Mutations in a nanobody designed against a MaoC-like domain-containing protein

The target is a MaoC-like domain-containing protein from Chloroflexota.

Target sequence: MTTDAFAGQRYFEDVALGDEFVENQQPTTEHVLEFLASGQGPSGGGPGGGRFSDASEAKRQGLERPIVPGTMSTAMITRIVTDWMGPLGRIVSLDVSFRRPVLHNDALRCLAVVTDAGDDALEAGGPAIVRLDLALENDRGERPVQGTAEVELPRRT

Starting nanobody, numbered sequentially along the chain: QVQLQESGGGLVQAGGSLRLSCAVSGSSLSNLDTGWYRQAPGKQREFVASIEKDGDTDYRDSVKGRFTISRDNAKNTVYLQMNSLKPEDTAVYYCNALYRVSKGGQEFFSYWGQGTQVTVSS

Predicted starting complex, target first:
Amino acid sequence: MTTDAFAGQRYFEDVALGDEFVENQQPTTEHVLEFLASGQGPSGGGPGGGRFSDASEAKRQGLERPIVPGTMSTAMITRIVTDWMGPLGRIVSLDVSFRRPVLHNDALRCLAVVTDAGDDALEAGGPAIVRLDLALENDRGERPVQGTAEVELPRRT
Amino acid sequence: QVQLQESGGGLVQAGGSLRLSCAVSGSSLSNLDTGWYRQAPGKQREFVASIEKDGDTDYRDSVKGRFTISRDNAKNTVYLQMNSLKPEDTAVYYCNALYRVSKGGQEFFSYWGQGTQVTVSS
């Protein structure tokens, strides 16, 4: 059935421990401003309200450029996972840690590694769940966002 | 205000070792995520290694196994042990401290030292 990684649905049997996936991302200033204007971002939330759009505030905080909101970073990671798993997969859990700011226009690589292919749990009668380690890495070599996901995948029958 | 002062740079032959120190004042290391960055002439400043306030470490792939970040909370000092140095490690090394205003929040303050030169001769 399977042709390549993005041809369609990923099945539990297609996944092996140590499998890796990388996707490039770039959250531009325009993307961030559109996100904020749509009302989906943390506008008016928390101290320093202009840190997502105001270059002078970013500079005062010791940052070269304004920050990409954490909700945008979570959406990027979520989309990368859902694209990887296909439409019949289900995210069982997603845990995201914001270690460093993501800046406007950062060139990011989303890195994913299968850390548990789920064979033991399936043999014990549990669901077909795969675990992923995730990171966003920038061109400075930082990993400002790191996470883990558990994904339930369909079985071939 | 958090202030950072690097020391320990110098000239060393390829294959040699250096230990950099970053003395921190104005805040306890227990409140900070700290790290080392480097910048060669004409290049963008790049990440080398970090140590989080909880002790978690991370490294640039090209230095894994050769460099070790550590800290001494009693001396409020962060260290970078650099072994098996290569000419491509030549750069000004900067200490960085990151303070997060609220738990889980996106408000950060970033502080930098003045840098210390490391030169690795072939």
């Amino acid at each position: 059935m399977t042709t390549d990684a993005f041809a369609g649905q990923r099945y539990f049997e297609d996944v092996a421990l140590g499998d890796e996936f990388v996707e490039n991302q770039q959250p531009t200033t325009e993307h961030v401003l559109e996100f904020l204007a749509s009302g989906q971002g943390p506008s008016g939330g928390g101290p320093g309200g202009g840190r997502f759009s105001d270059a002078s505030e970013a500079k005062r905080q010791g940052l070269e450029r304004p920050i990409v909101p954490g909700t945008m970073s979570t959406a990027m990671i979520t989309r990368i996972v859902t694209d990887w798993m296909g439409p019949l997969g289900r995210i069982v859990s997603l845990d995201v840690s914001f270690r460093r700011p993501v800046l406007h226009n950062d060139a990011l690589r989303c890195l994913a590694v299968v850390t548990d292919a789920g064979d033991d749990a399936l043999e014990a009668g549990g669901p077909a769940i795969v675990r992923l380690d995730l990171a966003l890495e920038n061109d400075r070599g930082e990993r400002p966002v790191q996470g883990t996901a558990e994904v339930e995948l369909p079985r071939r029958t | 205000q958090v202030q950072l002062q690097e020391s320990g740079g110098g000239l060393v032959q390829a294959g040699g070792s250096l230990r950099l120190s970053c003395a921190v004042s104005g805040s306890s290391l227990s409140n900070l995520d700290t790290g080392w960055y480097r910048q060669a002439p004409g290049k963008q400043r790049e990440f080398v290694a970090s140590i989080e306030k909880d002790g978690d470490t991370d490294y640039r792939d090209s230095v894994k196994g050769r460099f070790t970040i550590s800290r001494d909370n009693a001396k409020n000092t962060v260290y970078l042990q650099m072994n098996s140095l290569k000419p491509e490690d030549t750069a000004v090394y900067y200490c960085n401290a990151l303070y997060r205003v609220s738990k889980g929040g996106q408000e950060f303050f970033s502080y930098w030292g003045q840098g210390t030169q490391v030169t690795v001769s072939s």

All structures and binding effects described here are computed predictions, not measurements.

Trial 1. The complex with the p.Asp33Lys/p.Glu52Tyr variant is predicted to be far weaker than that with the starting design, which remains the parent. In the parent, Asp33 (CDR1) grazes target Arg99 and Arg100, and Glu52 (CDR2) forms a salt bridge with target Arg100. The variant has no reliable pose. Removing two negative charges and adding a positive one beside these arginines is a plausible cause.

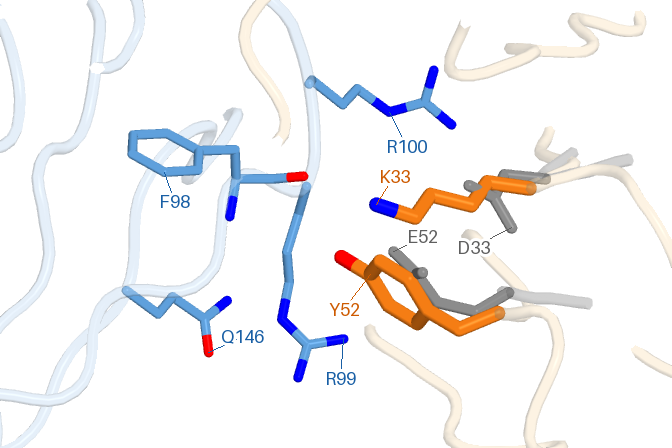
Close-up of p.Asp33Lys/p.Glu52Tyr with target Phe98, Arg99, Arg100 and Gln146, showing old side chains in gray, new ones in orange and target residues in blue. In every panel, a dashed line is a polar contact in that particular model; the text goes by what most predictions agree on, which may be fewer bonds.

Trial 2. The predicted effect of p.Glu107Ile/p.Phe109Ser, both in CDR3, is to reduce binding, and the parent is kept. Ile107 lies against target Arg51 as the glutamate does, but offers no complementary charge. Phe109 rests on target Gln61, which the small serine scarcely reaches. Either loss could account for the decline.

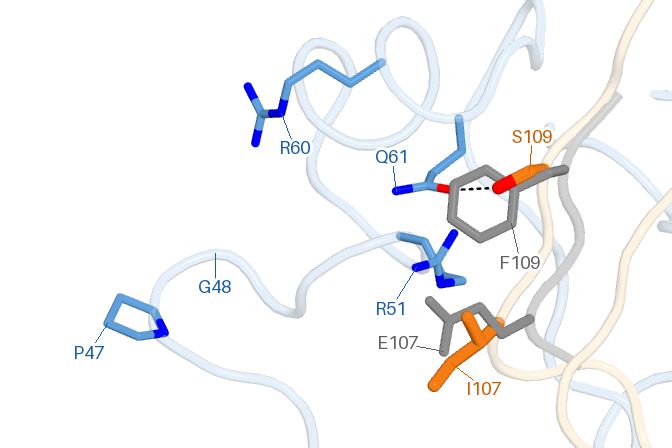
Close-up of p.Glu107Ile/p.Phe109Ser with target Arg51, Arg60 and Gln61.

Trial 3. The p.Ser50Ala mutant should bind about as avidly as the parent and is not carried forward. Serine and alanine at this CDR2 position both make only marginal contact with target Arg100, so the hydroxyl appears dispensable.

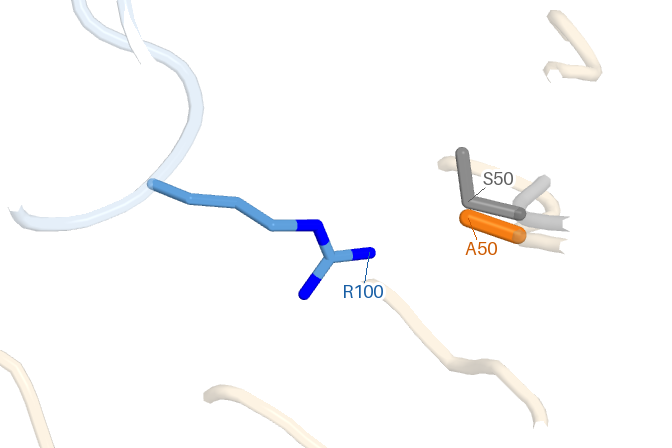
Close-up of p.Ser50Ala with target Arg100.

Trial 4. Bearing p.Ser110Gly in CDR3, the binder is predicted to bind less strongly, and the mutation is dropped. The main-chain hydrogen bond with target Gln61 survives, but glycine gives up the serine's contact with target Gly62, and binder Leu98 loses contact with target Pro101. The added backbone freedom may loosen CDR3 beyond the mutated site.

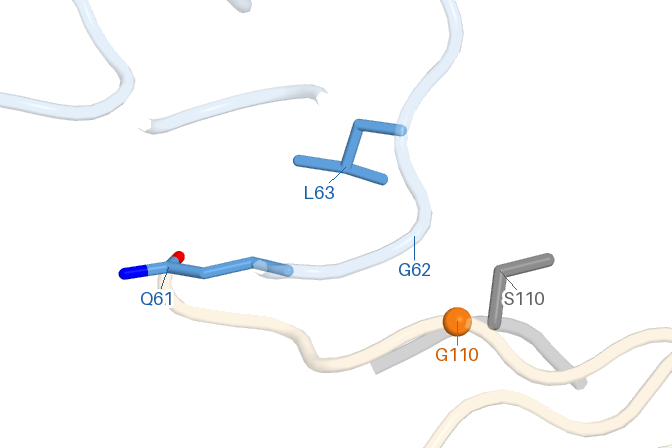
Close-up of p.Ser110Gly with target Gln61, Gly62 and Leu63.

Trial 5. The combination p.Asp58Ala/p.Arg100Ile is expected to weaken binding greatly, so the parent stands. Asp58 (CDR2) only brushes target Arg143 and Gln146, whereas binder Arg100 (CDR3) donates a hydrogen bond to the backbone of target Phe98, a strand residue. An isoleucine side chain cannot make that bond, but the variant cannot be placed with confidence and neither mutation can be singled out.

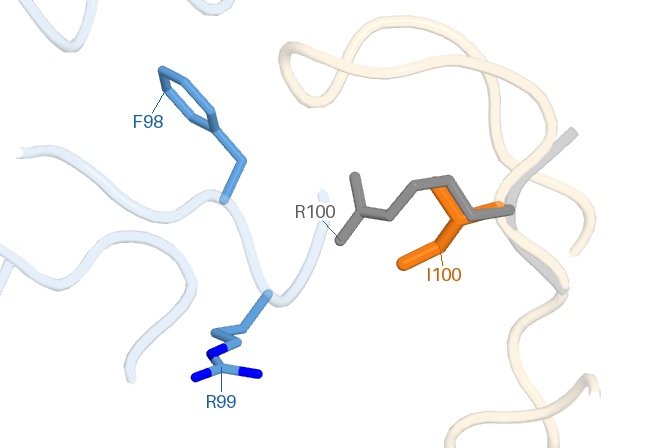
Close-up of p.Arg100Ile with target Phe98 and Arg99.

Trial 6. Introducing p.Ser50Gly/p.Glu107Leu sharply lowers predicted binding, and neither mutation is retained. No dependable pose emerges. Ser50 has little contact with target Arg100 to lose, although glycine could destabilize the binder's own strand. Leucine at 107 removes the negative charge next to target Arg51, as isoleucine does in trial 2.

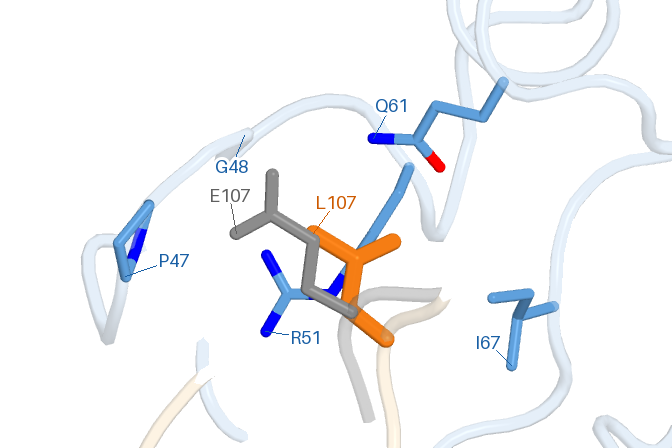
Close-up of p.Glu107Leu with target Arg51, Gln61 and Ile67, the variant being superposed on the parent's pose.

Trial 7. The complex with the p.Arg100Leu/p.Glu107Trp variant is predicted to be much less tight, and the parent is unchanged. The pair removes the side chain that bonds to the backbone of target Phe98 and the acid that lies against target Arg51. The variant's pose is unresolved, but hydrophobic bulk seems a poor replacement for at least one of these charged CDR3 residues.

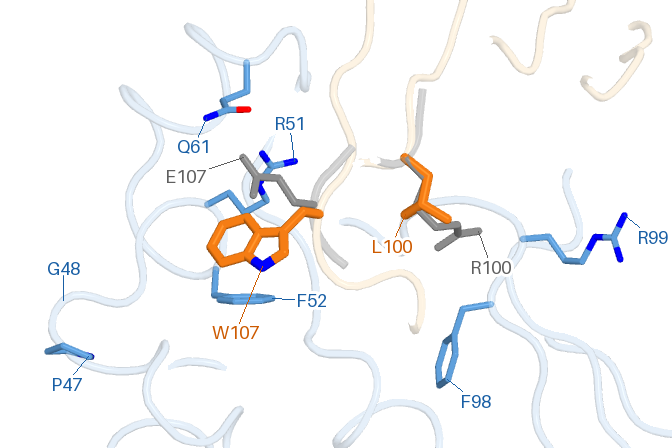
Close-up of p.Arg100Leu/p.Glu107Trp with target Arg51, Phe52, Gln61, Phe98 and Arg99.

Trial 8. What p.Asp58Phe/p.Glu107Leu does, in the prediction, is reduce binding severely, and it is discarded. Phenylalanine replaces an aspartate at the fringe of target Arg143 and Gln146, and leucine again replaces the glutamate beside target Arg51. No trustworthy pose is obtained. Leu107 is shared with trial 6, which casts suspicion on it, although it is not tested alone.

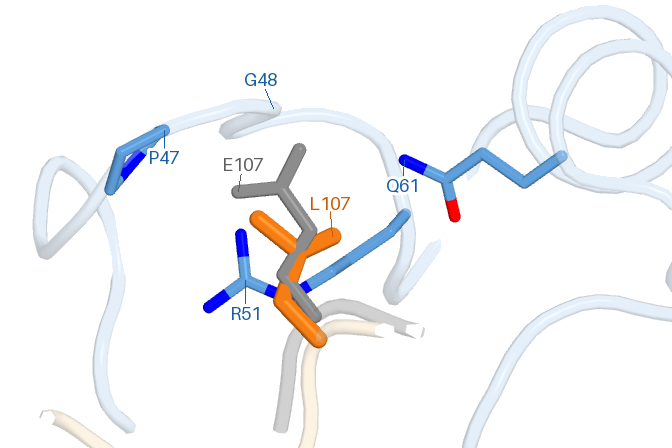
Close-up of p.Glu107Leu with target Pro47, Gly48, Arg51 and Gln61, the variant being superposed on the parent's pose.

Trial 9. The p.Phe109Tyr mutant should bind the target more avidly, and it becomes the parent. Tyrosine keeps the aromatic ring against Gln61 in a target helix, and neighboring binder Phe108 gains contact with target Ile67. The hydroxyl makes no evident hydrogen bond to the target. It may suit this polar surface, or shift CDR3 enough to seat Phe108 better.

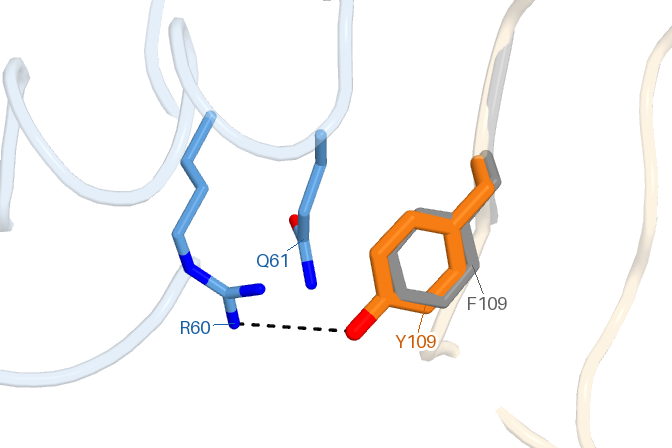
Close-up of p.Phe109Tyr with target Arg60 and Gln61.

Trial 10. Bearing p.Lys103Pro, the binder has essentially unchanged predicted affinity, and the mutation is not adopted. Neither residue at this CDR3 position touches the target consistently, which probably explains the tolerance. Binder Glu52 loses some close contact with target Arg99, at no apparent cost.

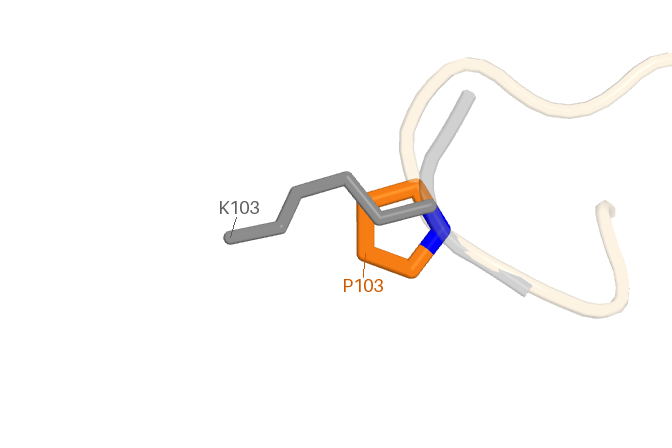
Close-up of p.Lys103Pro, with no target residue near enough to be drawn.

Trial 11. The mutation p.Glu52Asp is expected to leave binding about as it is, so Glu52 stays. In the current parent, its salt bridge is with target Arg99, and the shorter aspartate preserves this. Binder Tyr37 and Asn96 gain hydrogen bonds to target Arg100, while binder Asp56 loses its salt bridge with target Arg99 and Phe108 leaves target Ile67. These changes appear to cancel, suggesting that either acid can serve here.

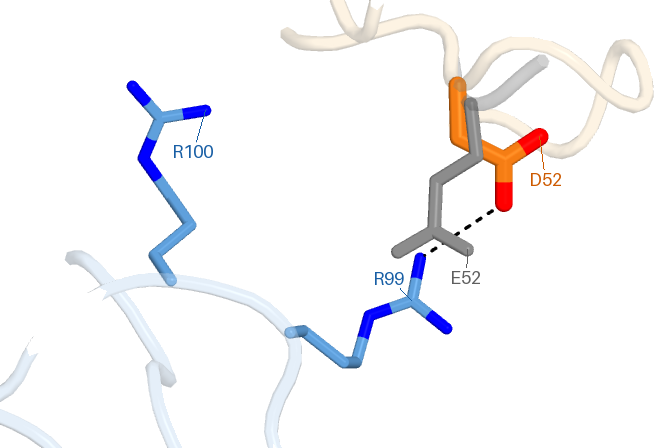
Close-up of p.Glu52Asp with target Arg99 and Arg100.

Trial 12. Introducing p.Glu52Asp/p.Leu98Tyr lowers predicted binding markedly, and the parent is kept. Asp52 still pairs with target Arg99, and Tyr98 (CDR3) sits against target Arg100 and Pro101 as leucine does. The Asp56 and Phe108 contacts lost in trial 11 are lost again, now without the compensating hydrogen bonds. Because p.Glu52Asp alone is neutral, tyrosine is the likely cause, perhaps fitting poorly in a space suited to leucine.

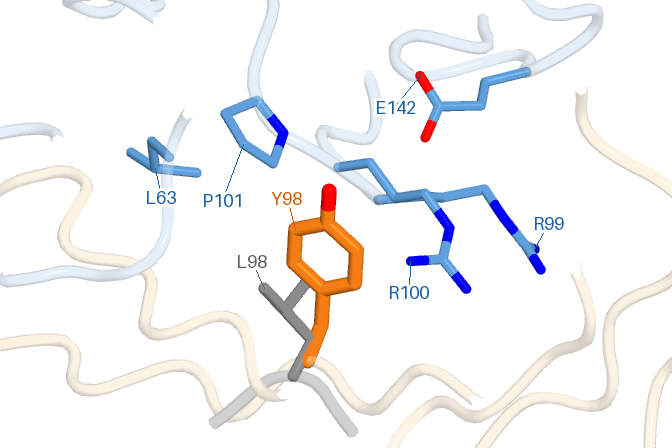
Close-up of p.Leu98Tyr with target Leu63, Arg99, Arg100, Pro101 and Glu142.

Trial 13. The complex with the p.Leu98Val/p.Phe108Met variant is predicted to be far weaker, and the pair is set aside. In the parent, Leu98 covers target Arg100 and Pro101, and Phe108 spans target Ile67 and Pro101. The variant adopts no convincing pose. A shorter valine and a flexible methionine remain hydrophobic but may not reproduce the fit around the proline.

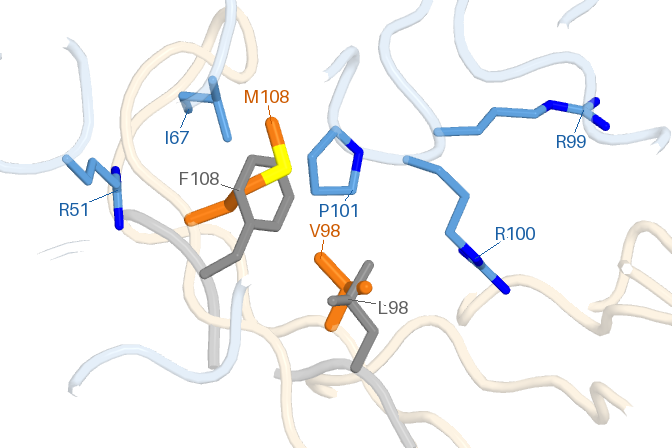
Close-up of p.Leu98Val/p.Phe108Met with target Ile67, Arg99, Arg100 and Pro101.

Trial 14. The modelled effect of p.Ser50Trp/p.Tyr109Asn is a large reduction in binding, and the parent remains. Trp50 presses against target Arg100, which also gains hydrogen bonds from binder Tyr37 and Asn96. Asn109 trades the ring contact with target Gln61 for a hydrogen bond to target Arg51. Meanwhile, binder Glu52 and Asp56 lose interactions with target Arg99, and Leu98 separates from target Pro101. Crowding at 50, loss of the ring at 109, or both may outweigh the new contacts.

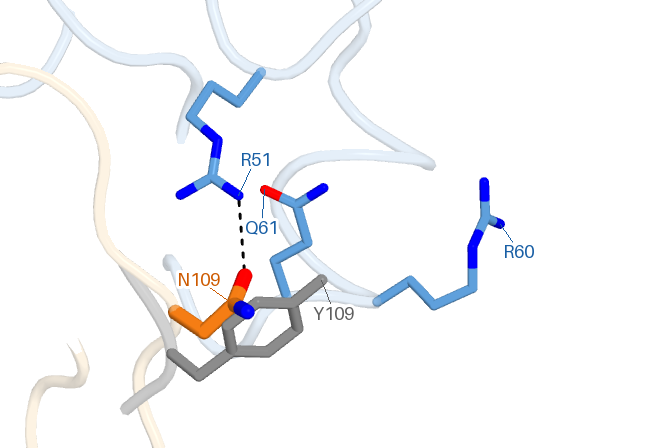
Close-up of p.Tyr109Asn with target Arg51, Arg60 and Gln61.

Trial 15. The p.Glu107Asp/p.Phe108Asn mutant should bind less avidly than the parent and is not taken further. Asp107 stays against target Arg51 and forms a salt bridge with it, and binder Asp58 gains a hydrogen bond to target Gln146. However, Asn108 keeps contact with target Pro101 but not Ile67, and binder Gln106 withdraws from target Phe52. The polar gains apparently do not repay the lost nonpolar contact.

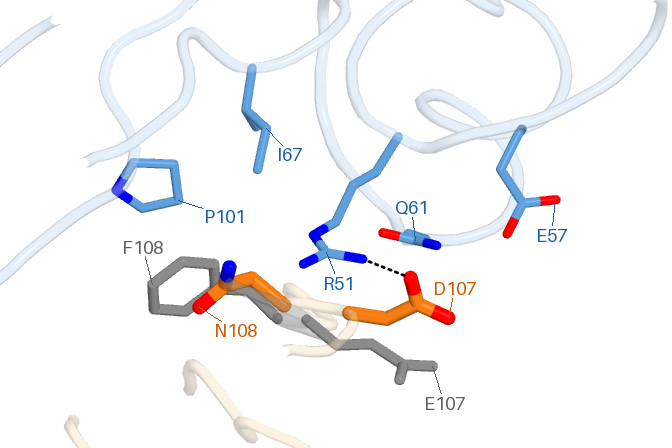
Close-up of p.Glu107Asp/p.Phe108Asn with target Arg51, Gln61, Ile67 and Pro101.

Trial 16. Bearing p.Ser50Val/p.Ser102Asp, the binder is predicted to bind more strongly and becomes the new parent. Val50, like serine, only skims target Arg100, and CDR3 position 102 has no lasting target contact before or after. Elsewhere, Phe108 gains contact with target Arg100, and binder Arg100 exchanges its bond to target Phe98 for a position against target Arg99. That arginine loses its salt bridge with binder Asp56 and some contact with Glu52. The contacts do not clearly explain the gain, and neither mutation can be credited alone.

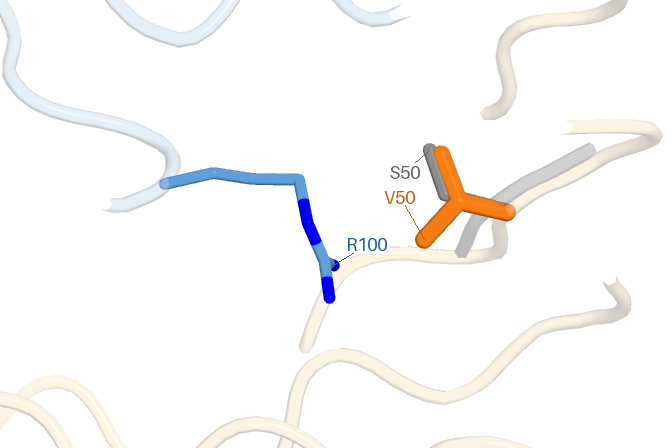
Close-up of p.Ser50Val with target Arg100.

Trial 17. The pair p.Leu98Tyr/p.Phe108Met is expected to weaken binding substantially and is not kept. Tyr98 and Met108 both still meet target Arg100 and Pro101, but methionine lacks the phenylalanine's contact with target Ile67, and binder Arg100 moves off target Arg99. Together with trials 12 and 13, this suggests that the site depends on side-chain shape as well as hydrophobicity.

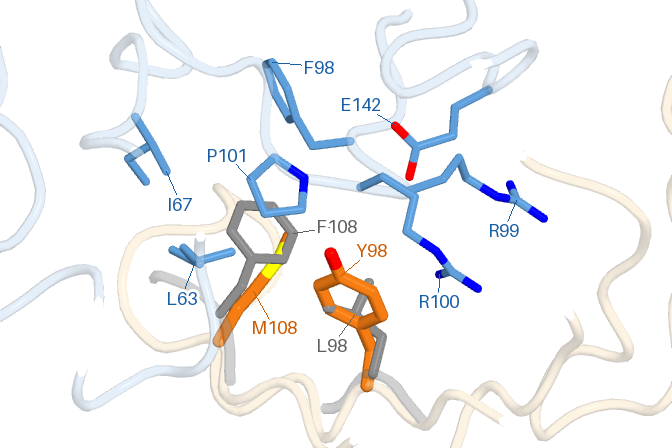
Close-up of p.Leu98Tyr/p.Phe108Met with target Ile67, Arg99, Arg100 and Pro101.

Trial 18. Introducing p.Asn96Gln/p.Phe108Pro in CDR3 lowers predicted binding steeply, and the parent is retained. The parent's Asn96 hydrogen-bonds to target Arg100, and Phe108 contacts target Ile67, Arg100 and Pro101; neither replacement engages the target consistently. Binder Gln106 also loses its hydrogen bonds to target Arg51 and Gly70, and Glu107 leaves target Arg51. A new bond from binder Trp112 to the backbone of target Gly62 accompanies what looks like a displacement of CDR3, possibly forced by proline.

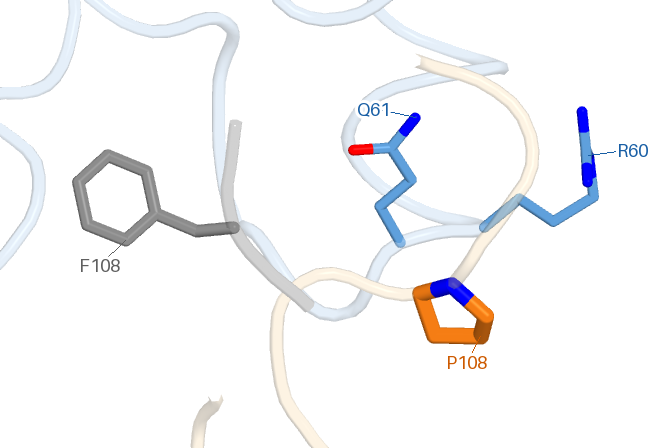
Close-up of p.Phe108Pro with target Arg60 and Gln61, the parent binder being superposed on the new pose.

The best design is that of trial 16, carrying p.Ser50Val/p.Ser102Asp/p.Phe109Tyr. It is predicted to bind far better than the starting nanobody, and its interface is modelled with confidence.

Final sequence: QVQLQESGGGLVQAGGSLRLSCAVSGSSLSNLDTGWYRQAPGKQREFVAVIEKDGDTDYRDSVKGRFTISRDNAKNTVYLQMNSLKPEDTAVYYCNALYRVDKGGQEFYSYWGQGTQVTVSS

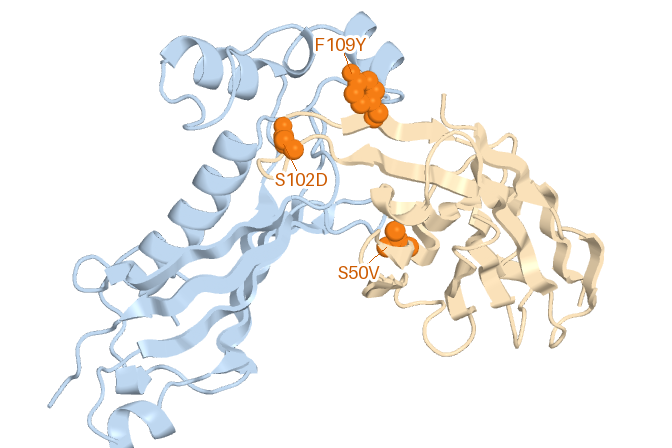
The whole final complex, with the target in pale blue, the binder in pale orange and the side chains that differ from the start as orange spheres.

The predictions favor a binder whose CDR3 fits closely around target Ile67, Arg100 and Pro101, with leucine at 98 and phenylalanine at 108. Position 109 is best served by an aromatic ring against target Gln61, with tyrosine preferred to phenylalanine. Ser110 adds a main-chain bond to that glutamine and contact with target Gly62. Around this core, the favored residues complement the target's arginines: either acid at 52 for Arg99, glutamate at 107 for Arg51, and Tyr37 and Asn96 as hydrogen-bond partners for Arg100.

The final model also uses binder Gly105 and Gln106 to engage target Gly70, with Gln106 reaching target Arg51 and Phe52 as well. Framework Tyr37, Gln44 and Phe47 hold the target loop from Arg140 to Glu142. None of these positions is varied in the trials.

The predictions disfavor glycine at 110 and tyrosine at 98. They also disfavor variants that replace Phe108, remove the ring at 109, strip the acidic residues at 33 and 52, or put hydrophobic residues in place of binder Arg100 or Glu107, although this evidence comes from paired mutations. Small side chains at 50 (serine, alanine or valine) and substitutions at the noncontacting positions 102 and 103 offer the most apparent latitude.